The target was a ferredoxin from Actinomycetota, or possibly one domain of it. Ferredoxins are small iron-sulfur proteins that carry electrons. The site spanned a short helix, nearby strands and their connecting loops, and the binder was a 118-residue nanobody.

Target sequence: MIKIYVDMDKCQHYGQCVFEAPEVFQLNADDKLEYQAEAPDDMLADLESAADVCPMQAIFLTKE

Starting nanobody: QWQLVESGGGLVQAGGSLRLSCTASGFTGDFSLTGWYRQTAGNEREWVAFIMLSGNTVYADSVKGRFTISRDNAKNTVYLQMNSLKPEDTAVYYCAAAALEEPGVAHWGQGTPVTVSS

Here is the predicted structure of the unmutated complex.
């Protein structure tokens, strides 16, 4: 199980992560990022891509 | 089921302009995020420009000042105006969209090739 944390103080809500892992990251009606705090291990590659494209490096992943 | 249809790609000389269009055929809701990616052979897709539900836009550094994304809600169409094209802009351009009503899903177009010759 992969734990996901987004530092919302750093996040600019640009949405680059949404298309990398749409099952985990979404923009809401106010243009703000929402995300799932957990994902299956088989999503690791998509989640790493999402974290890498974040311009503020606001996405942190922990494998449990 | 709705789908994205891209158009406007082609061959253009460096310094020239193209306008790409992306139309959401059969869609009746709101897009939380719509935008453009591009891909060259043997490489991963890279993001180019996004437009959000509010109309806010964001651009990759490599295209800022040259590319403009816009939306015509009456036509369900998003445009990418590409000016001052360079050979390194040569790629297949893909439209992508996430609908507010379909969380967890992203739709992708088929791609429209753009070739910029020197």
């Amino acid at each position: 199980m992969i734990k996901i944390y987004v530092d919302m103080d750093k996040c600019q809500h640009y949405g680059q992560c949404v298309f990398e892992a749409p099952e985990v990251f979404q923009l809401n009606a106010d243009d703000k990022l929402e995300y799932q705090a957990e994902a299956p291990d088989d999503m690791l590659a998509d989640l790493e891509s999402a974290a890498d494209v974040c311009p503020m490096q606001a996405i942190f992943l922990t494998k449990e | 089921q709705w789908q994205l249809v891209e158009s406007g790609g082609g061959l253009v000389q460096a310094g020239g302009s193209l306008r790409l269009s992306c139309t959401a055929s059969g869609f009746t809701g709101d897009f939380s995020l719509t935008g453009w990616y591009r891909q060259t052979a043997g490489n991963e897709r890279e993001w180019v420009a996004f437009i959000m539900l509010s109309g806010n836009t964001v651009y990759a550094d490599s295209v800022k000042g040259r590319f403009t994304i816009s939306r015509d809600n009456a036509k369900n169409t998003v445009y990418l105006q590409m000016n001052s094209l360079k050979p390194e802009d040569t790629a297949v351009y893909y439209c992508a969209a996430a609908a507010l009503e379909e969380p967890g899903v992203a739709h992708w177009g088929q791609g429209t090739p753009v070739t910029v010759s020197s």

Numbering runs sequentially along each chain and follows no antibody scheme. All structures and outcomes here were computed, and none was measured.

At the start, the binder's L33, Y37, F50, A96, A106 and W108 surrounded F19 on the target's helix. The binder's CDR2 loop lay against target Y14, A29 and D31, while CDR3 reached target P22, N28 and A29. Each trial changed the best design so far, called the baseline, and was compared with it.

## Trial 1: L33Q/A96L/V105D

With L33Q/A96L/V105D, the binder was predicted to underperform the baseline by a wide margin. In CDR1, L33 had packed against target G15, V18, F19 and L27. In CDR3, A96 had touched target F19 and V105 had grazed target P22.

The variant could not be placed reliably on the target. A polar glutamine in a hydrophobic patch, or a leucine crowding target F19, could explain the loss, but neither was tested alone.

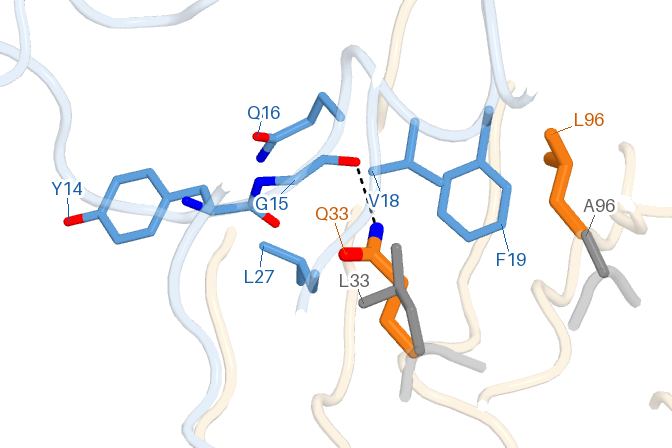
L33Q and A96L near target G15, V18, F19 and L27, with old side chains in gray, new ones in orange and target residues in blue. Dashes in these pictures mark polar contacts in a single prediction; some don't hold up in repeat predictions, and the text doesn't count them.

## Trial 2: M52Y

Predicted binding, given M52Y, stayed about level. In CDR2, methionine had rested against target Y14 and D31. Tyrosine kept both contacts, reached target L27 and formed a hydrogen bond to the backbone of target Y14, while binder V58 lost touch with that residue. The added contacts brought no clear benefit here, and the starting design remained the baseline.

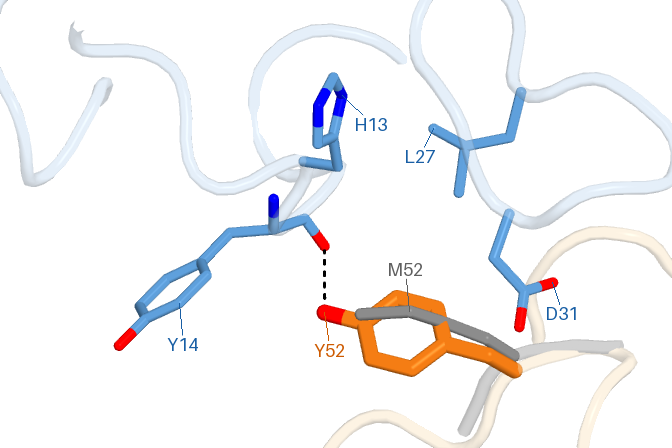
M52Y beside target H13, Y14, L27 and D31.

## Trial 3: M52Y/L53F/A98T

The M52Y/L53F/A98T change increased the binder's predicted affinity, and all three substitutions were carried forward. Binder Y52 made the same contacts as in trial 2. Its neighbor F53, like the leucine before it, lay on target A29 and made a backbone hydrogen bond to target D31. In CDR3, T98 packed against target F19, which alanine had only brushed.

Elsewhere, binder W47 and F50 gained contact with target Y14, and binder P103 with target Q26, while binder S32 and V58 drew back from target L27 and Y14, respectively. Fuller packing around the target's two aromatic rings may have helped, though no single substitution could be credited.

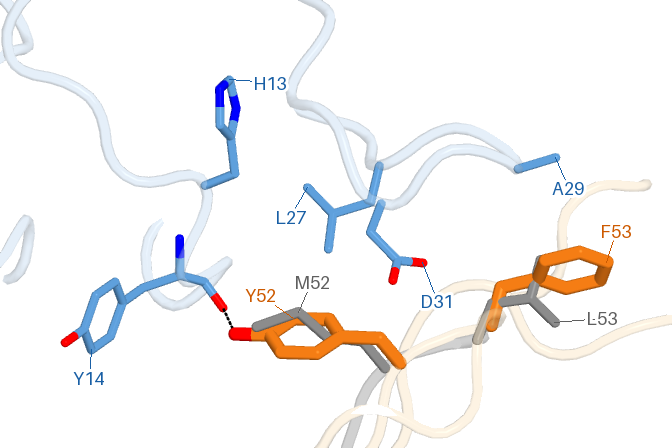
M52Y and L53F with target Y14, L27, A29 and D31.

## Trial 4: F50V/Y52R/P103R

Against the target, F50V/Y52R/P103R made for a far worse predicted binder. In the baseline, F50 of CDR2 had covered target Y14, G15, Q16 and F19, binder Y52 had bonded to the target backbone, and P103 of CDR3 had rested on target Q26. No dependable arrangement emerged for the variant, so its contacts were unknown. Removing two aromatic rings at once probably took away much of the packing surface.

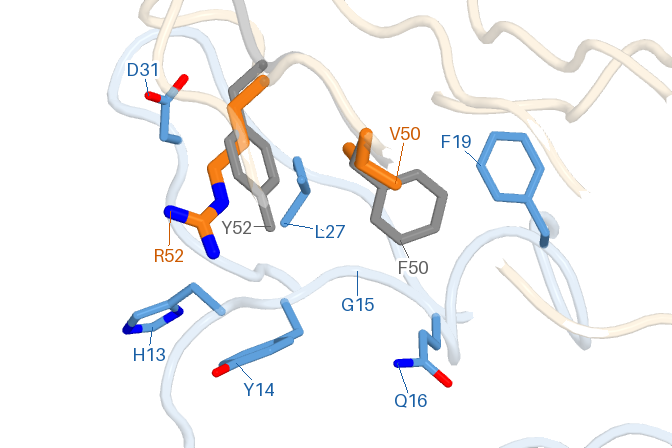
Y52R and F50V, laid onto the earlier design's pose, near target Y14, Q16, F19 and D31.

## Trial 5: V58T

Once V58T was made, the baseline was outperformed in the prediction, and the variant took its place. Neither valine nor threonine at this CDR2 position held a steady contact with the target, so the contacts did not explain the gain. Threonine is similar in shape to valine but more polar, which may suit a position open to water.

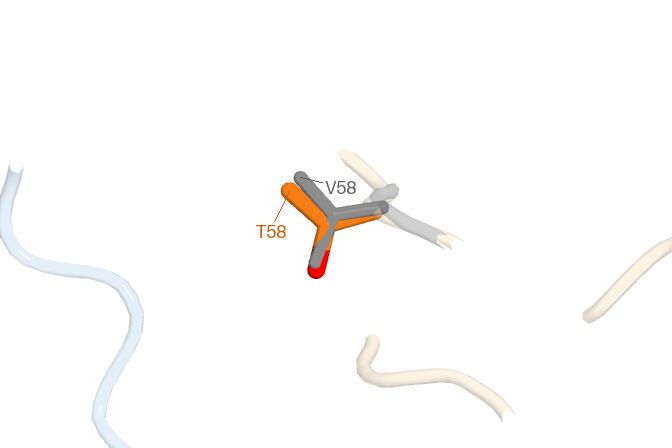
V58T, with no target residue close enough to be drawn.

## Trial 6: G104I/A106Y

The G104I/A106Y variant was expected to bind much less strongly. In CDR3, G104 had skimmed target P22, E23 and Q26, and A106 had fitted against target F19 and P22. Isoleucine settled on target E23, while tyrosine kept only target P22.

Binder S32 regained target L27, but binder L33 lost target V18 and binder F50 lost target G15. The added bulk may have pushed the nanobody out of its close fit with the helix.

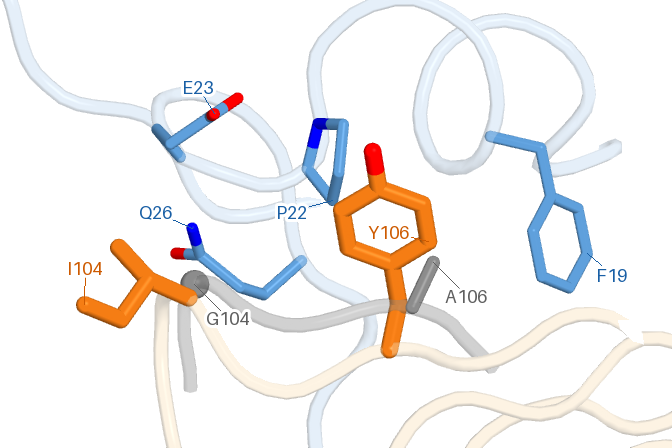
A106Y and G104I beside target F19, P22, E23 and Q26.

## Trial 7: Y52Q/F53L

With Y52Q/F53L, the modelled binder fell far short of the baseline. Glutamine still touched target L27 and D31, but it left target Y14 and bonded to the backbone of target H13 instead. Leucine kept the contacts of binder F53. Binder W47 and F50 also lost target Y14, which suggested that a hydrogen bond alone could not replace the aromatic packing in CDR2.

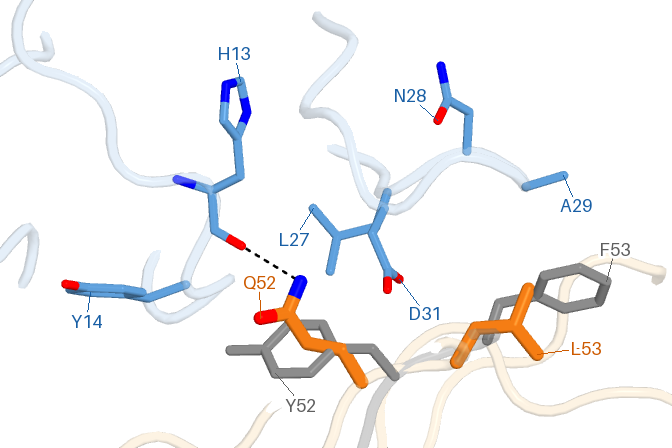
Y52Q and F53L near target H13, Y14, L27, A29 and D31.

## Trial 8: Y52D/F53L/G104K

Computed binding, given Y52D/F53L/G104K, dropped sharply. Aspartate gave up the tyrosine's contacts with target Y14 and L27 and put a negative charge beside target D31, where repulsion was likely. Leucine again preserved the contacts of binder F53.

Binder K104 reached farther than glycine, lying along target E23 and Q26 and hydrogen bonding to target Q36. Meanwhile, binder W47 and F50 lost target Y14, and binder L100 lost target N28. Whatever the lysine contributed, it did not rescue the combination.

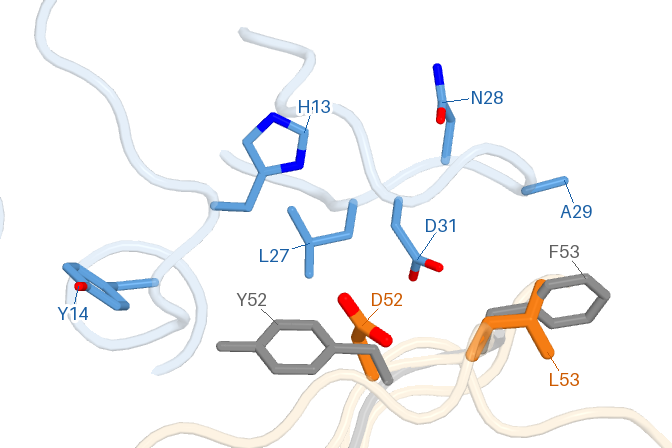
Y52D and F53L near target Y14, L27, A29 and D31.

## Trial 9: G104T

Within the binder, G104T decreased the predicted affinity. Threonine packed against target E23, where glycine had only lightly touched target P22, E23 and Q26. This was the only lone substitution at binder position 104, and it agreed with the combinations carrying isoleucine or lysine. Glycine may allow a backbone shape or a close approach that side chains hinder.

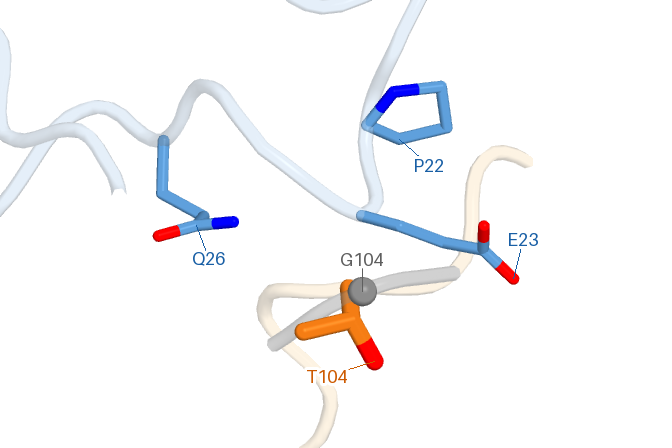
G104T beside target P22, E23 and Q26.

## Trial 10: S32G/F50V/S54F

S32G/F50V/S54F made for a much poorer binder in the prediction. Binder S32 had scarcely reached target L27, but binder F50 had spanned target Y14, G15, Q16 and F19, and binder S54 had hydrogen bonded to target D31 through both backbone and side chain.

As in the other trial containing F50V, the variant's position on the target was uncertain. That cast suspicion on the smaller valine, although losing the hydroxyl of binder S54 could also have mattered.

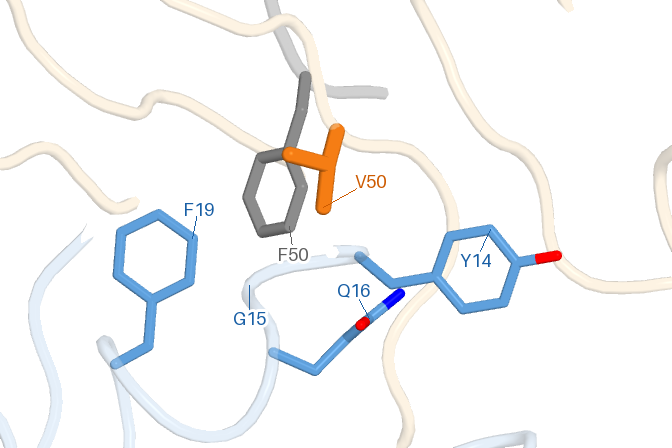
F50V with target Y14, G15, Q16 and F19.

## Trial 11: F53D

When F53D was tried, the baseline remained by far the better predicted binder. Aspartate kept the backbone hydrogen bond to target D31 but lost the packing on target A29, and binder L33 slipped off target V18. The new carboxylate also sat close to that of target D31. Lost packing and charge repulsion probably both contributed.

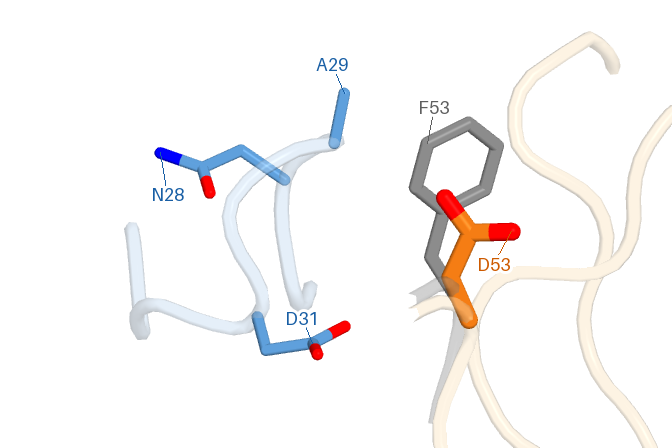
F53D near target N28, A29 and D31.

## Trial 12: T98V

The T98V variant was predicted to bind far less strongly. Both threonine and valine packed against target F19, so the contacts left the loss unexplained. The two side chains differ by a hydroxyl in place of a methyl, and that hydroxyl may help shape CDR3. A more hydrophobic residue was not automatically better, even beside an aromatic ring.

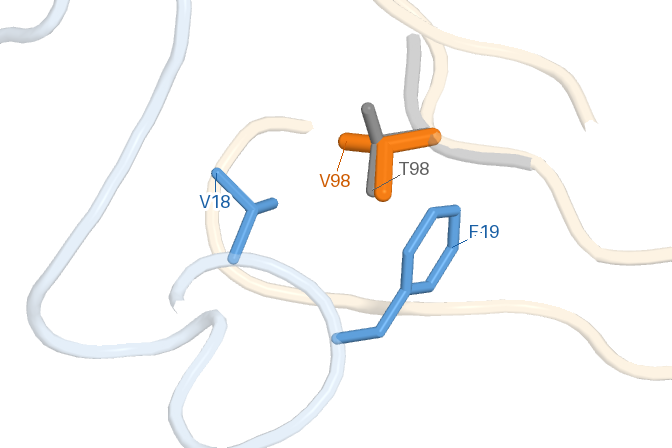
T98V beside target V18 and F19.

## Trial 13: Y52M

With Y52M, the binder greatly underperformed the baseline in the computation. Methionine still touched target Y14, L27 and D31, but it lacked the tyrosine's hydrogen bond to the backbone of target Y14. Binder W47 also lost that residue, while binder N56 gained a hydrogen bond to target D31.

The opposite swap had been about neutral in trial 2. The value of the tyrosine's ring and hydroxyl therefore seemed to depend on the other changes adopted since then.

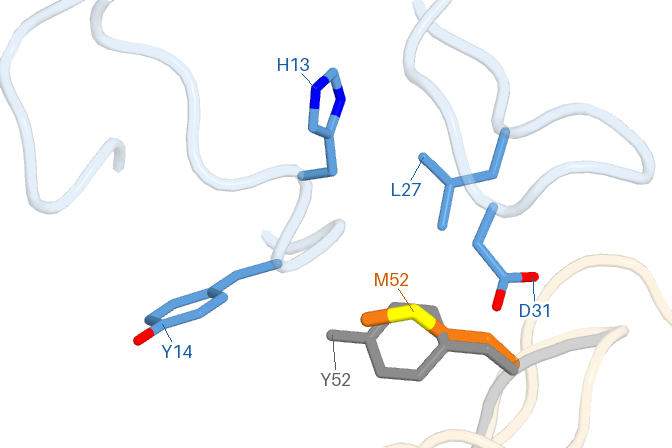
Y52M with target H13, Y14, L27 and D31.

## Trial 14: S32G/P103K

Predicted binding, given S32G/P103K, rose, and both changes entered the baseline. Lysine traded the proline's packing on target Q26 for a salt bridge with target E34. In CDR1, glycine made no steady contact where serine had grazed target L27, and binder W47 lost target Y14. Pairing a positive charge with this acidic target was the likeliest source of the gain, but the two changes were not separated.

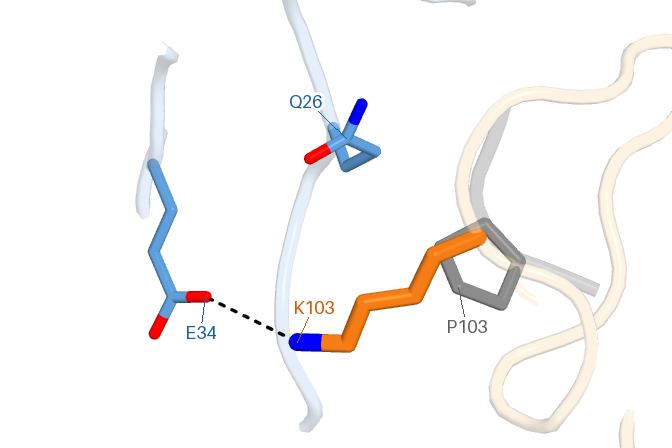
P103K near target Q26 and E34.

## Trial 15: F53R/L100V/K103R

The F53R/L100V/K103R change lowered the modelled affinity. Binder R53 retained the phenylalanine's contacts with target A29 and D31. In CDR3, the shorter V100 no longer reached target A29, and R103 only brushed target E34, without the salt bridge. Either loss could have mattered, and keeping a positive charge did not guarantee keeping the ion pair.

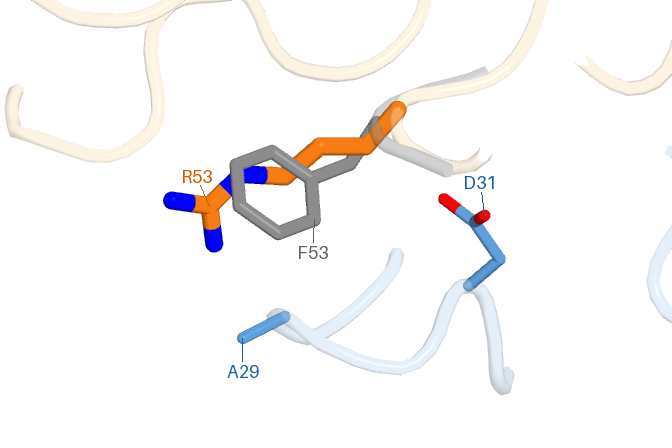
F53R beside target A29 and D31.

## Trial 16: F53S/L100S/A106V

Against the target, F53S/L100S/A106V gave a far weaker predicted binder. Both serines lost the packing on target A29, and binder S53 kept only a faint contact with target D31. Binder V106 touched target F19 and P22, as alanine had.

Farther away, binder F50 lost target G15, binder T98 lost target F19, and the salt bridge to target E34 disappeared. Shrinking two side chains while enlarging another may have shifted the whole interface.

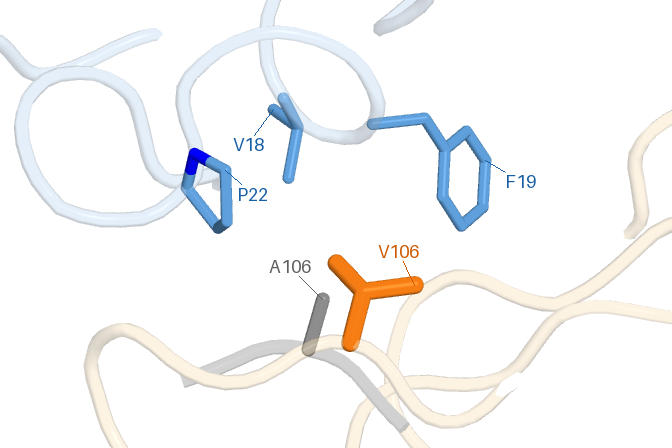
A106V with target V18, F19 and P22.

## Trial 17: G32S/F53I/T98V

When G32S/F53I/T98V was tried, the baseline was expected to remain much the stronger binder. The restored binder S32 packed against target L27, binder I53 kept the phenylalanine's contacts, and binder V98 touched target V18 as well as F19. Binder W47 and T58 gained target Y14, but binder L33 lost target V18 and binder K103 lost its salt bridge.

T98V had been costly alone and may have been so again. New contacts, by themselves, were a poor guide to the outcome.

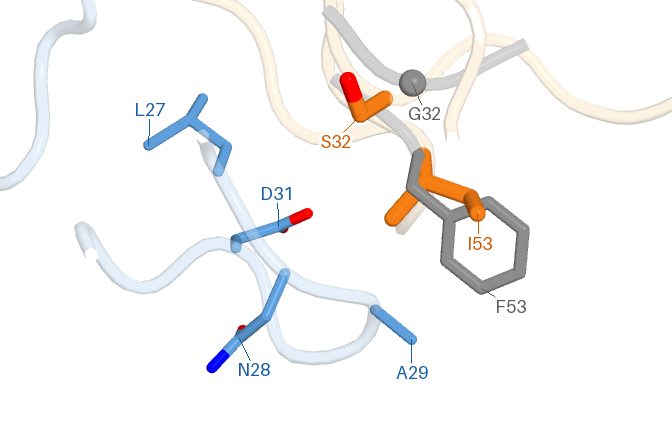
F53I and G32S near target L27, N28, A29 and D31.

## The final design

The best design came from trial 14 and carried S32G/M52Y/L53F/V58T/A98T/P103K. It was predicted to bind far better than the starting nanobody, with moderate confidence in the modelled interface.

Final sequence: QWQLVESGGGLVQAGGSLRLSCTASGFTGDFGLTGWYRQTAGNEREWVAFIYFSGNTTYADSVKGRFTISRDNAKNTVYLQMNSLKPEDTAVYYCAATALEEKGVAHWGQGTPVTVSS

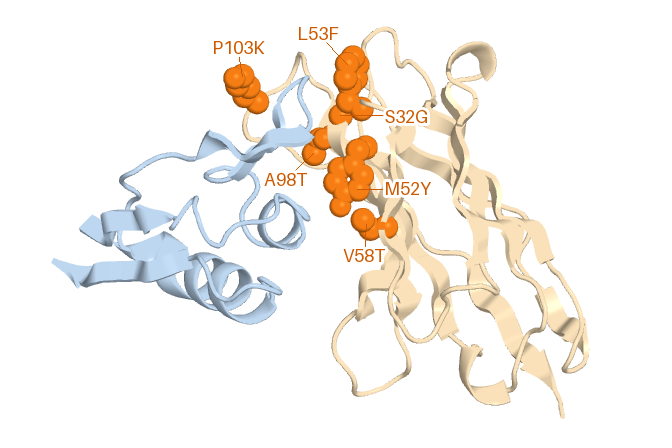
The whole final complex, with the target in pale blue, the binder in pale orange and side chains that differ from the start as orange spheres.

The predictions favored a largely hydrophobic enclosure for target F19, built from binder L33, Y37, F50 and W108, with small alanines at 96 and 106 and threonine rather than valine at 98. In CDR2, they favored tyrosine at 52 to pack against target Y14 and bond to its backbone, phenylalanine at 53 over target A29, and serine at 54 to bond with target D31. Binder W47 on target Q16, binder L100 on target A29 and a lysine at binder position 103, paired with target E34, completed the interface. Threonine at binder position 58 and glycine at 104 were preferred despite making little or no contact.

The predictions argued against negative charge near target D31, added bulk at binder positions 96, 104 and 106, a polar residue at 33, and smaller side chains at 50, 52, 53 and 100. These preferences were clearest at binder positions 52, 53, 58, 98 and 104, which were changed singly. The rest were inferred from combined changes or from the modelled contacts.